Mutating a minibinder against a bacterial anti-sigma factor antagonist

The target is a bacterial anti-sigma factor antagonist: MQIERQSIGTVVVLSPKGRLDGTSCPAFEAEVLAALDSSAGRLAVDLAGLDYISSAGLRVLLIAAKRSKASGGKVVLSGMRPEIREVFDISGFSAIFQILPGRDEAIAAFA

The starting minibinder is: SKKEAELLREAFVEEPDEGAEEIFFRKLEKIEELAKNPKNKKAAKKQEKKVKKLFKKIEKKALKRARKRLNQ

Here is the predicted structure of the unmutated complex.
Amino acid sequence: MQIERQSIGTVVVLSPKGRLDGTSCPAFEAEVLAALDSSAGRLAVDLAGLDYISSAGLRVLLIAAKRSKASGGKVVLSGMRPEIREVFDISGFSAIFQILPGRDEAIAAFA
Amino acid sequence: SKKEAELLREAFVEEPDEGAEEIFFRKLEKIEELAKNPKNKKAAKKQEKKVKKLFKKIEKKALKRARKRLNQ
């Protein structure tokens, strides 16, 4: 799995591609924690390239939200494909995150 | 409502019920495991219903805690 990272102003954008499963989630968590540290908790996660998310991946996103809030920032999600959105809806996670249609909207949410 | 959505977000992020969260993620893992085999589709669907019920219980409990704090 590849994870693209980009800094835009005060916001770090992470763009995981492929699958967030038990094999790839440790690397994703490491990138998320590093991004939160370098951005004072201002993190956007662009999920447009994601084909699959496991429960481990959902747990990483919850960790990110908790750590981000503790730093005074927030986590914004974007670009969910229908199958990913369904996982969020089934789990109830849709209510926990600010979810936006695209990357530009997610970045604008920090303005 | 938007107020309830904010309270729910606070309950999961600022004042977590770690025991309930672990049970919740364990049930999600079970759905994931069942879904690996298409023959388990009915069982996976049954577990999805249990996860929805569990989340509603967590949500109700979290909102109750948040409302109690606001009334102090």

All structures and binding effects here are computed rather than measured, so they may be mistaken.

Problem 1. The baseline, meaning the best design so far, is initially the starting sequence. In its second helix, L28 rests against target S55 and S91. What does the mutation L28M do?

Solution. Predicted binding is essentially unchanged, and the baseline keeps leucine. Methionine retains the contact with target S91 but not S55, so a hydrophobic side chain of similar size seems an adequate substitute.

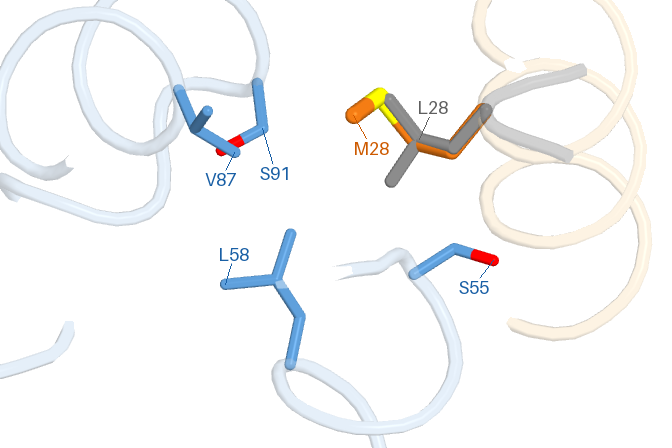
L28M beside target S55, L58, V87 and S91, with the old side chain gray, the new one orange and target residues blue. Dashes in these pictures mark polar contacts in a single prediction; only those that persist from model to model count as bonds in the text.

Problem 2. Binder F25, also in the second helix, lies against target L58, R59, L62 and F93. How does F25Y fare?

Solution. The mutation is predicted to weaken binding and is dropped. The variant cannot be placed reliably on the target, so its contacts offer no explanation. One possibility is that this largely hydrophobic patch accommodates tyrosine's hydroxyl poorly.

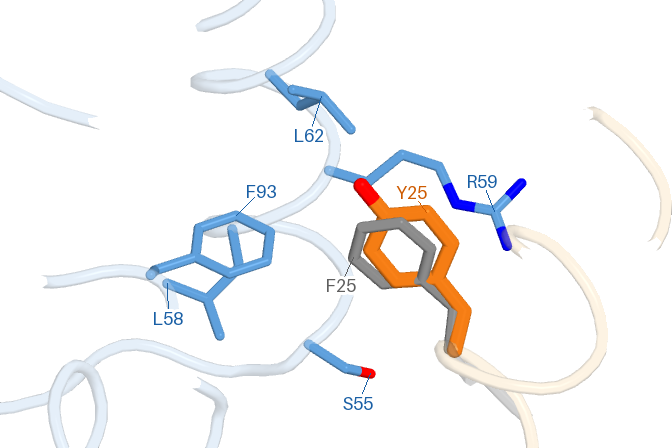
F25Y with target S55, L58, R59, L62 and F93.

Problem 3. P16, in the binder's first helix, touches target K66. What follows from P16L?

Solution. This variant is predicted to bind much more tightly and becomes the baseline. L16 meets target L62, and its backbone forms a hydrogen bond with target K66. Nearby contacts rearrange: binder R9 reaches target Q98, binder F12 shifts from target I96 to A95, and binder V13 leaves target A65 and K69. Leucine probably covers hydrophobic surface that proline cannot reach, and removing the proline ring may also let the backbone settle.

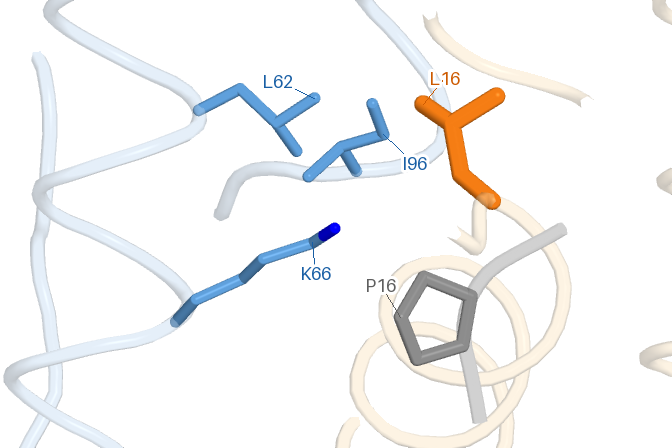
P16L with target L62, K66 and I96.

Problem 4. K2, near the start of the binder's first helix, has no lasting contact with the target. Does reversing its charge with K2E matter?

Solution. The reversal is predicted to be tolerated, without a gain, and K2 stays. The glutamate forms a hydrogen bond with target Q98, but an exposed bond like this may do little more than replace one with water.

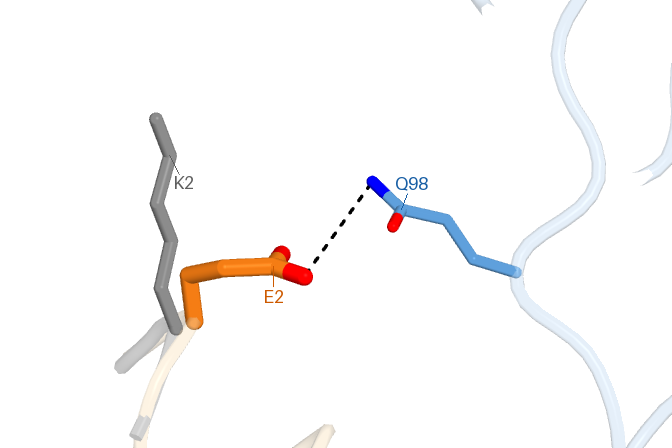
K2E with target Q98.

Problem 5. R9, in the binder's first helix, lies along target I96, F97 and Q98. What is the effect of R9N?

Solution. Predicted binding is sharply reduced, so arginine remains. Asparagine still touches target I96 and forms a hydrogen bond to the backbone of target A95, but it no longer reaches F97 or Q98. The cost might lie in holding a polar amide near hydrophobic surface, though the contacts do not settle this.

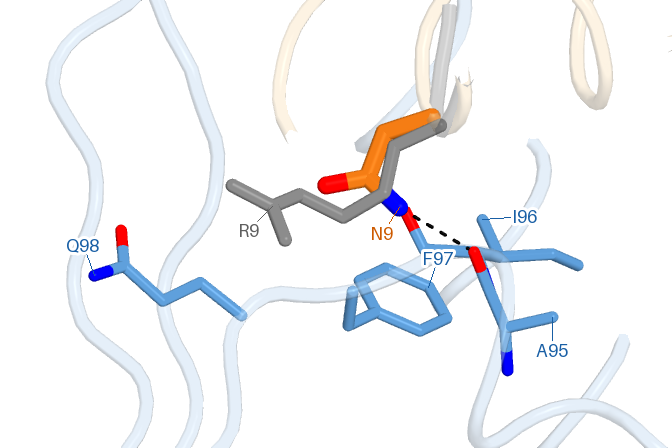
R9N with target A95, I96, F97 and Q98.

Problem 6. In the binder's third helix, F55 sits against target G92 and I96. What happens with F55L?

Solution. Leucine is predicted to be tolerated, and the baseline stands. L55 touches only target G92, while binder F12 and V13 pick up contact with target I96. A smaller nonpolar residue may suffice because other side chains cover what it leaves open.

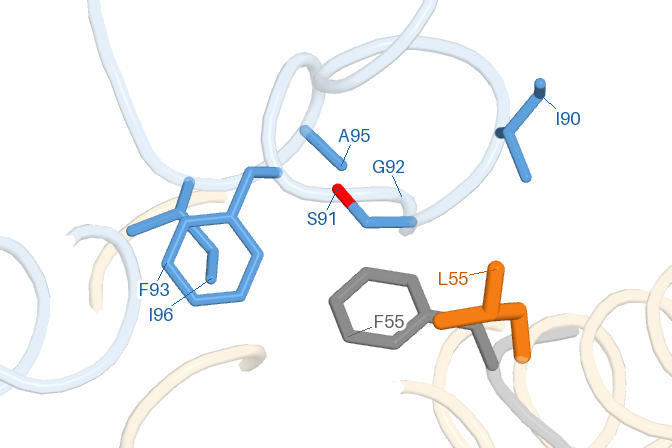
F55L with target I90, S91, G92, F93, A95 and I96.

Problem 7. E32, in the binder's second helix, touches target S54 and S55 and forms hydrogen bonds with the backbone and side chain of S55. How does E32T compare?

Solution. It is predicted to be severely damaging and is discarded. Threonine makes no persistent contact with the target, and new salt bridges elsewhere do not compensate. Glutamate's length probably matters because it carries a good hydrogen bond acceptor all the way to target S55.

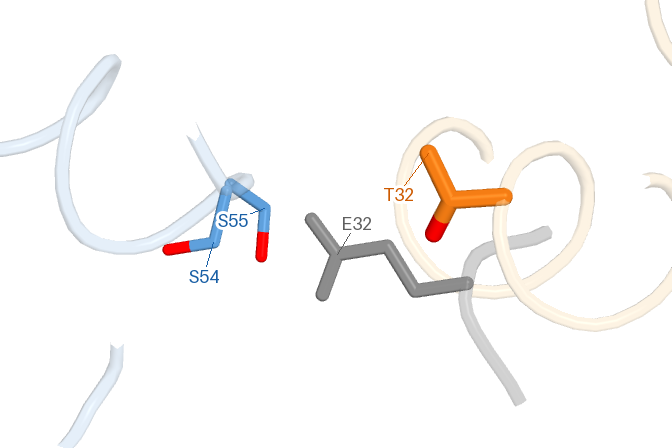
E32T with target S54 and S55.

Problem 8. Binder R9 still spans target I96, F97 and Q98. What does R9H do?

Solution. The variant is predicted to bind far more weakly, and R9 is retained. Histidine touches the same target residues, so its own contacts do not explain the drop. Elsewhere, the backbone hydrogen bond from binder L16 to target K66 disappears, but that also happens with the tolerated F55L.

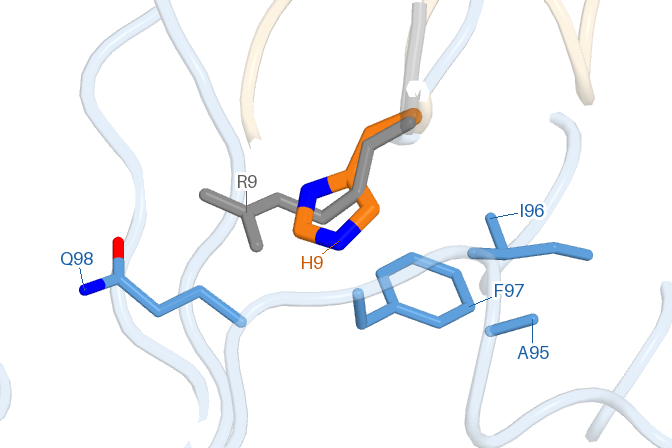
R9H with target A95, I96, F97 and Q98.

Problem 9. In the current baseline, binder F25 contacts target S55, L58, R59, L62 and F93. What comes of F25D?

Solution. Aspartate is predicted to diminish binding greatly and is not kept. No dependable bound arrangement emerges. Although target R59 offers a positive charge, a short acidic side chain probably cannot replace a ring against the target's leucines and phenylalanine, and burying its charge would be costly.

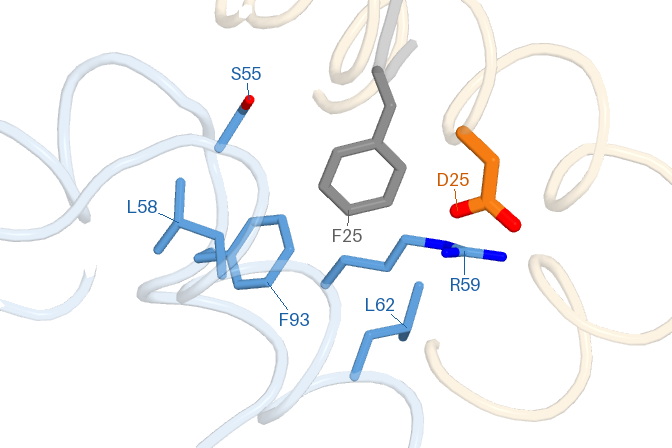
F25D with target S55, L58, R59, L62 and F93.

Problem 10. Binder L28 now leans on target S91. How does L28T affect the design?

Solution. Predicted binding is reduced, so leucine stays. Threonine only grazes target S55. Taken with the tolerated methionine, this suggests that the position needs a nonpolar side chain long enough to reach target S91. Threonine is also generally less suited to a helix.

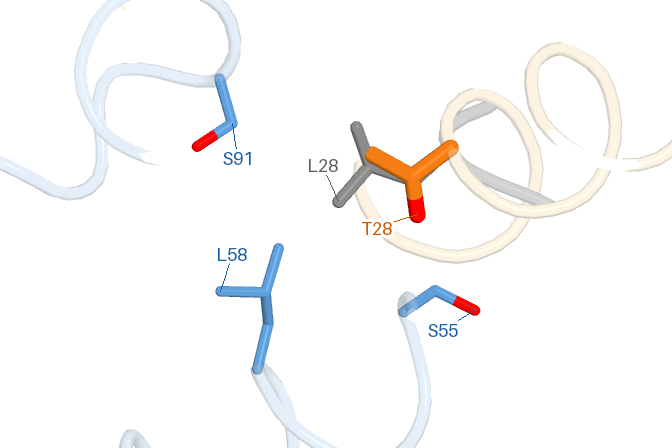
L28T with target S55, L58 and S91.

Problem 11. F12, in the binder's first helix, touches target A95. What is the result of F12L?

Solution. The mutation is predicted to strengthen binding and joins P16L in the baseline. L12 contacts both A95 and I96 of the target. Binder V13 also reaches target L62, and binder D17 forms a salt bridge with target K66, which loses its hydrogen bond to the binder's L16 backbone. The smaller side chain may let the first helix sit more snugly.

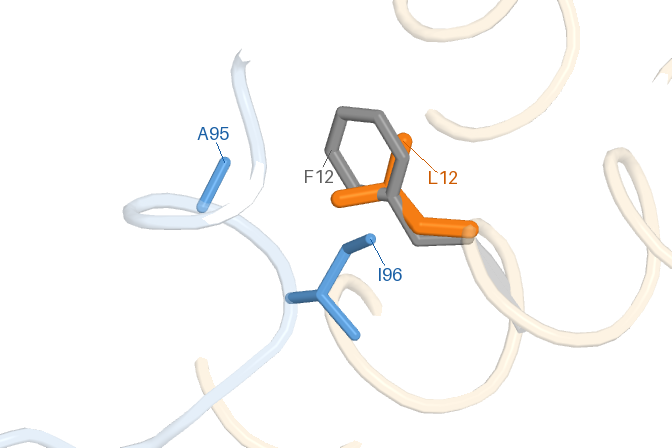
F12L with target A95 and I96.

Problem 12. E48, in the binder's third helix, rests on target I90. Does E48K make a difference?

Solution. Predicted binding is about the same, and the baseline keeps glutamate. Lysine touches target I90 too. The contact probably relies on the hydrocarbon stretch that both side chains share, leaving the charge unimportant.

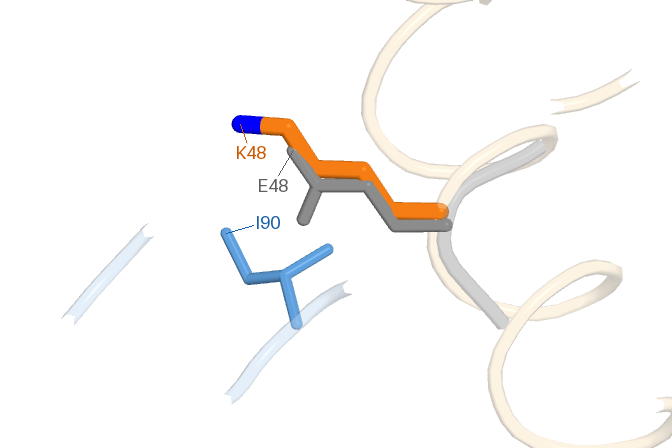
E48K with target I90.

Problem 13. I31, in the binder's second helix, makes no consistent contact with the target. What does I31Y do?

Solution. Tyrosine is predicted to boost binding and is carried forward. Y31 reaches target I90, as does binder K52, and binder L28 regains target S55. Some contacts lapse, including those of binder V13 and F25 with target L62. The likely benefit is that the long aromatic side chain covers a hydrophobic residue beyond isoleucine's reach.

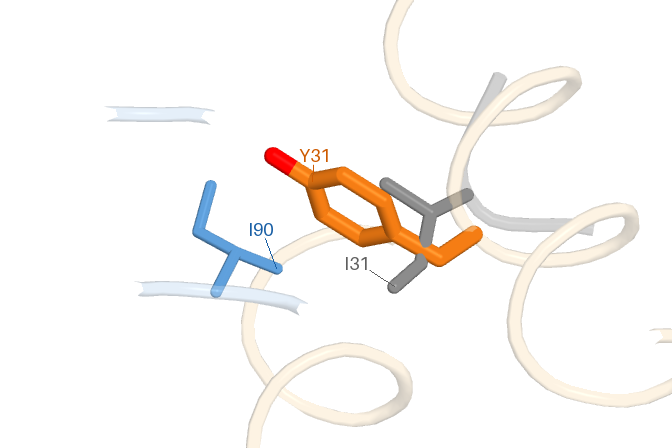
I31Y with target I90.

Problem 14. Binder F55 now lies against target G92, A95 and I96. How does F55Y turn out?

Solution. It is predicted to weaken binding substantially, and phenylalanine remains. Tyrosine touches target G92 and forms a hydrogen bond to its backbone, but loses target A95 and I96. Since leucine is tolerated on an earlier baseline while touching only G92, lost contact alone is an unlikely cause. The hydroxyl may instead push the ring into an awkward position or be costly to bury.

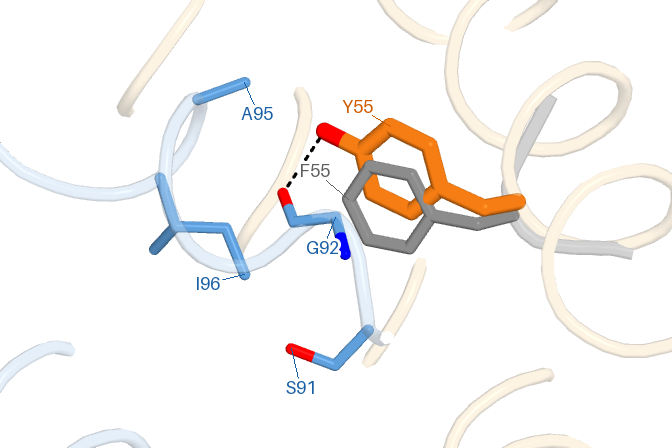
F55Y with target S91, G92, A95 and I96.

Problem 15. E14, in the binder's first helix, lies against target K69 and forms a salt bridge with it. What happens with E14D?

Solution. The shorter acid is predicted to be tolerated, with no advantage, so E14 stays. Aspartate keeps the salt bridge to target K69 without the close packing, which suggests that the packing contributes little.

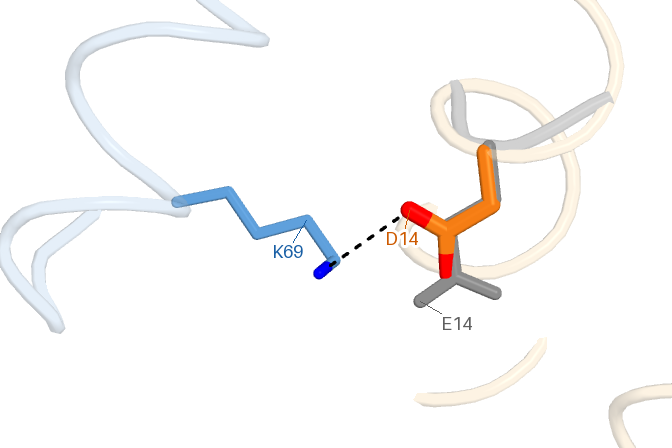
E14D with target K69.

Problem 16. Binder F25 currently touches target S55, L58, R59 and F93. What is the effect of F25K?

Solution. Predicted binding is greatly reduced, and the mutation is set aside. Lysine finds no stable contact, and the salt bridges from binder D17 to target K66 and from binder E29 to target R59 are lost. It probably leaves the hydrophobic patch uncovered while bringing a like charge near target R59.

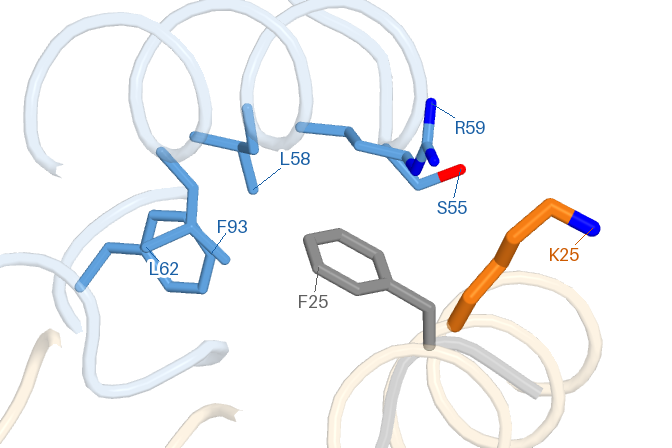
F25K with target S55, L58, R59, L62 and F93.

Problem 17. With L12 and Y31 in the baseline, binder R9 continues to contact target I96, F97 and Q98. What does R9G do?

Solution. Predicted binding is roughly unchanged, and the baseline keeps arginine. Glycine only brushes target A95 and I96, so arginine's contacts appear dispensable here. Asparagine and histidine may therefore suffer from what they introduce more than from what they remove. Those trials use an earlier baseline, however, and the contacts do not resolve the difference.

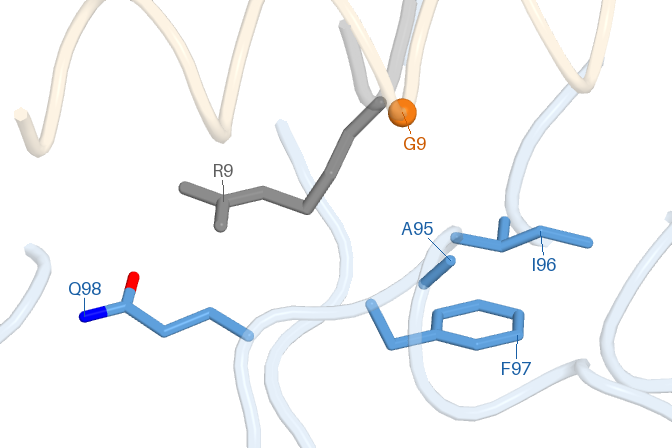
R9G with target A95, I96, F97 and Q98.

Problem 18. The ring of binder F25 sits among target S55, L58, R59 and F93. How does F25T fare?

Solution. This variant is predicted to bind much more weakly and is not adopted. Threonine touches only target R59, which loses its salt bridge with binder E22. Together with the tyrosine, aspartate and lysine results, this suggests that the site prefers a large side chain with no polar group.

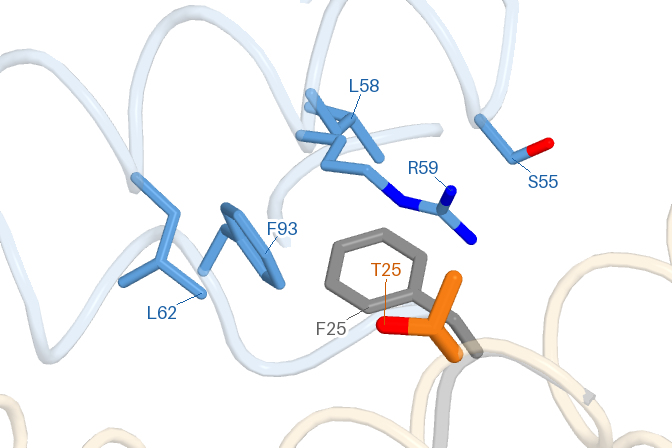
F25T with target S55, L58, R59, L62 and F93.

The best design of the series carries P16L, F12L and I31Y. It is predicted to bind much more tightly than the start, and its interface is modelled with confidence.

Its sequence is: SKKEAELLREALVEELDEGAEEIFFRKLEKYEELAKNPKNKKAAKKQEKKVKKLFKKIEKKALKRARKRLNQ

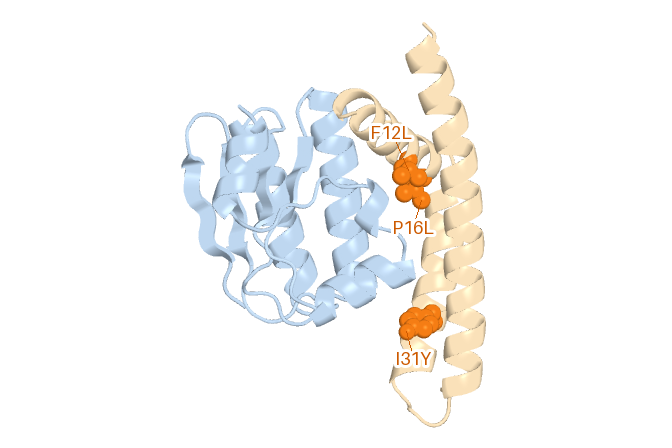
The final complex, with the target pale blue, the binder pale orange and the side chains that differ from the start as orange spheres.

Against this target, the predictions favor a binder that covers hydrophobic surface with closely fitting side chains. That means phenylalanine at binder position 25 against target L58 and F93, leucines at 12 and 16 against target A95, I96 and L62, and tyrosine at 31 against target I90. Binder position 28 suits leucine or methionine, and 55 suits phenylalanine or leucine. The polar contact with the clearest support is between binder E32 and target S55.

The predictions are indifferent to charge reversal at binder positions 2 and 48 and to a shorter acid at 14. They disfavor polar or charged groups at 25, tyrosine at 55, threonine at 28 or 32, and asparagine or histidine at 9, although glycine there is tolerated in the final design. A new hydrogen bond does not by itself improve predicted binding, and the fit of the side chain appears to count for more.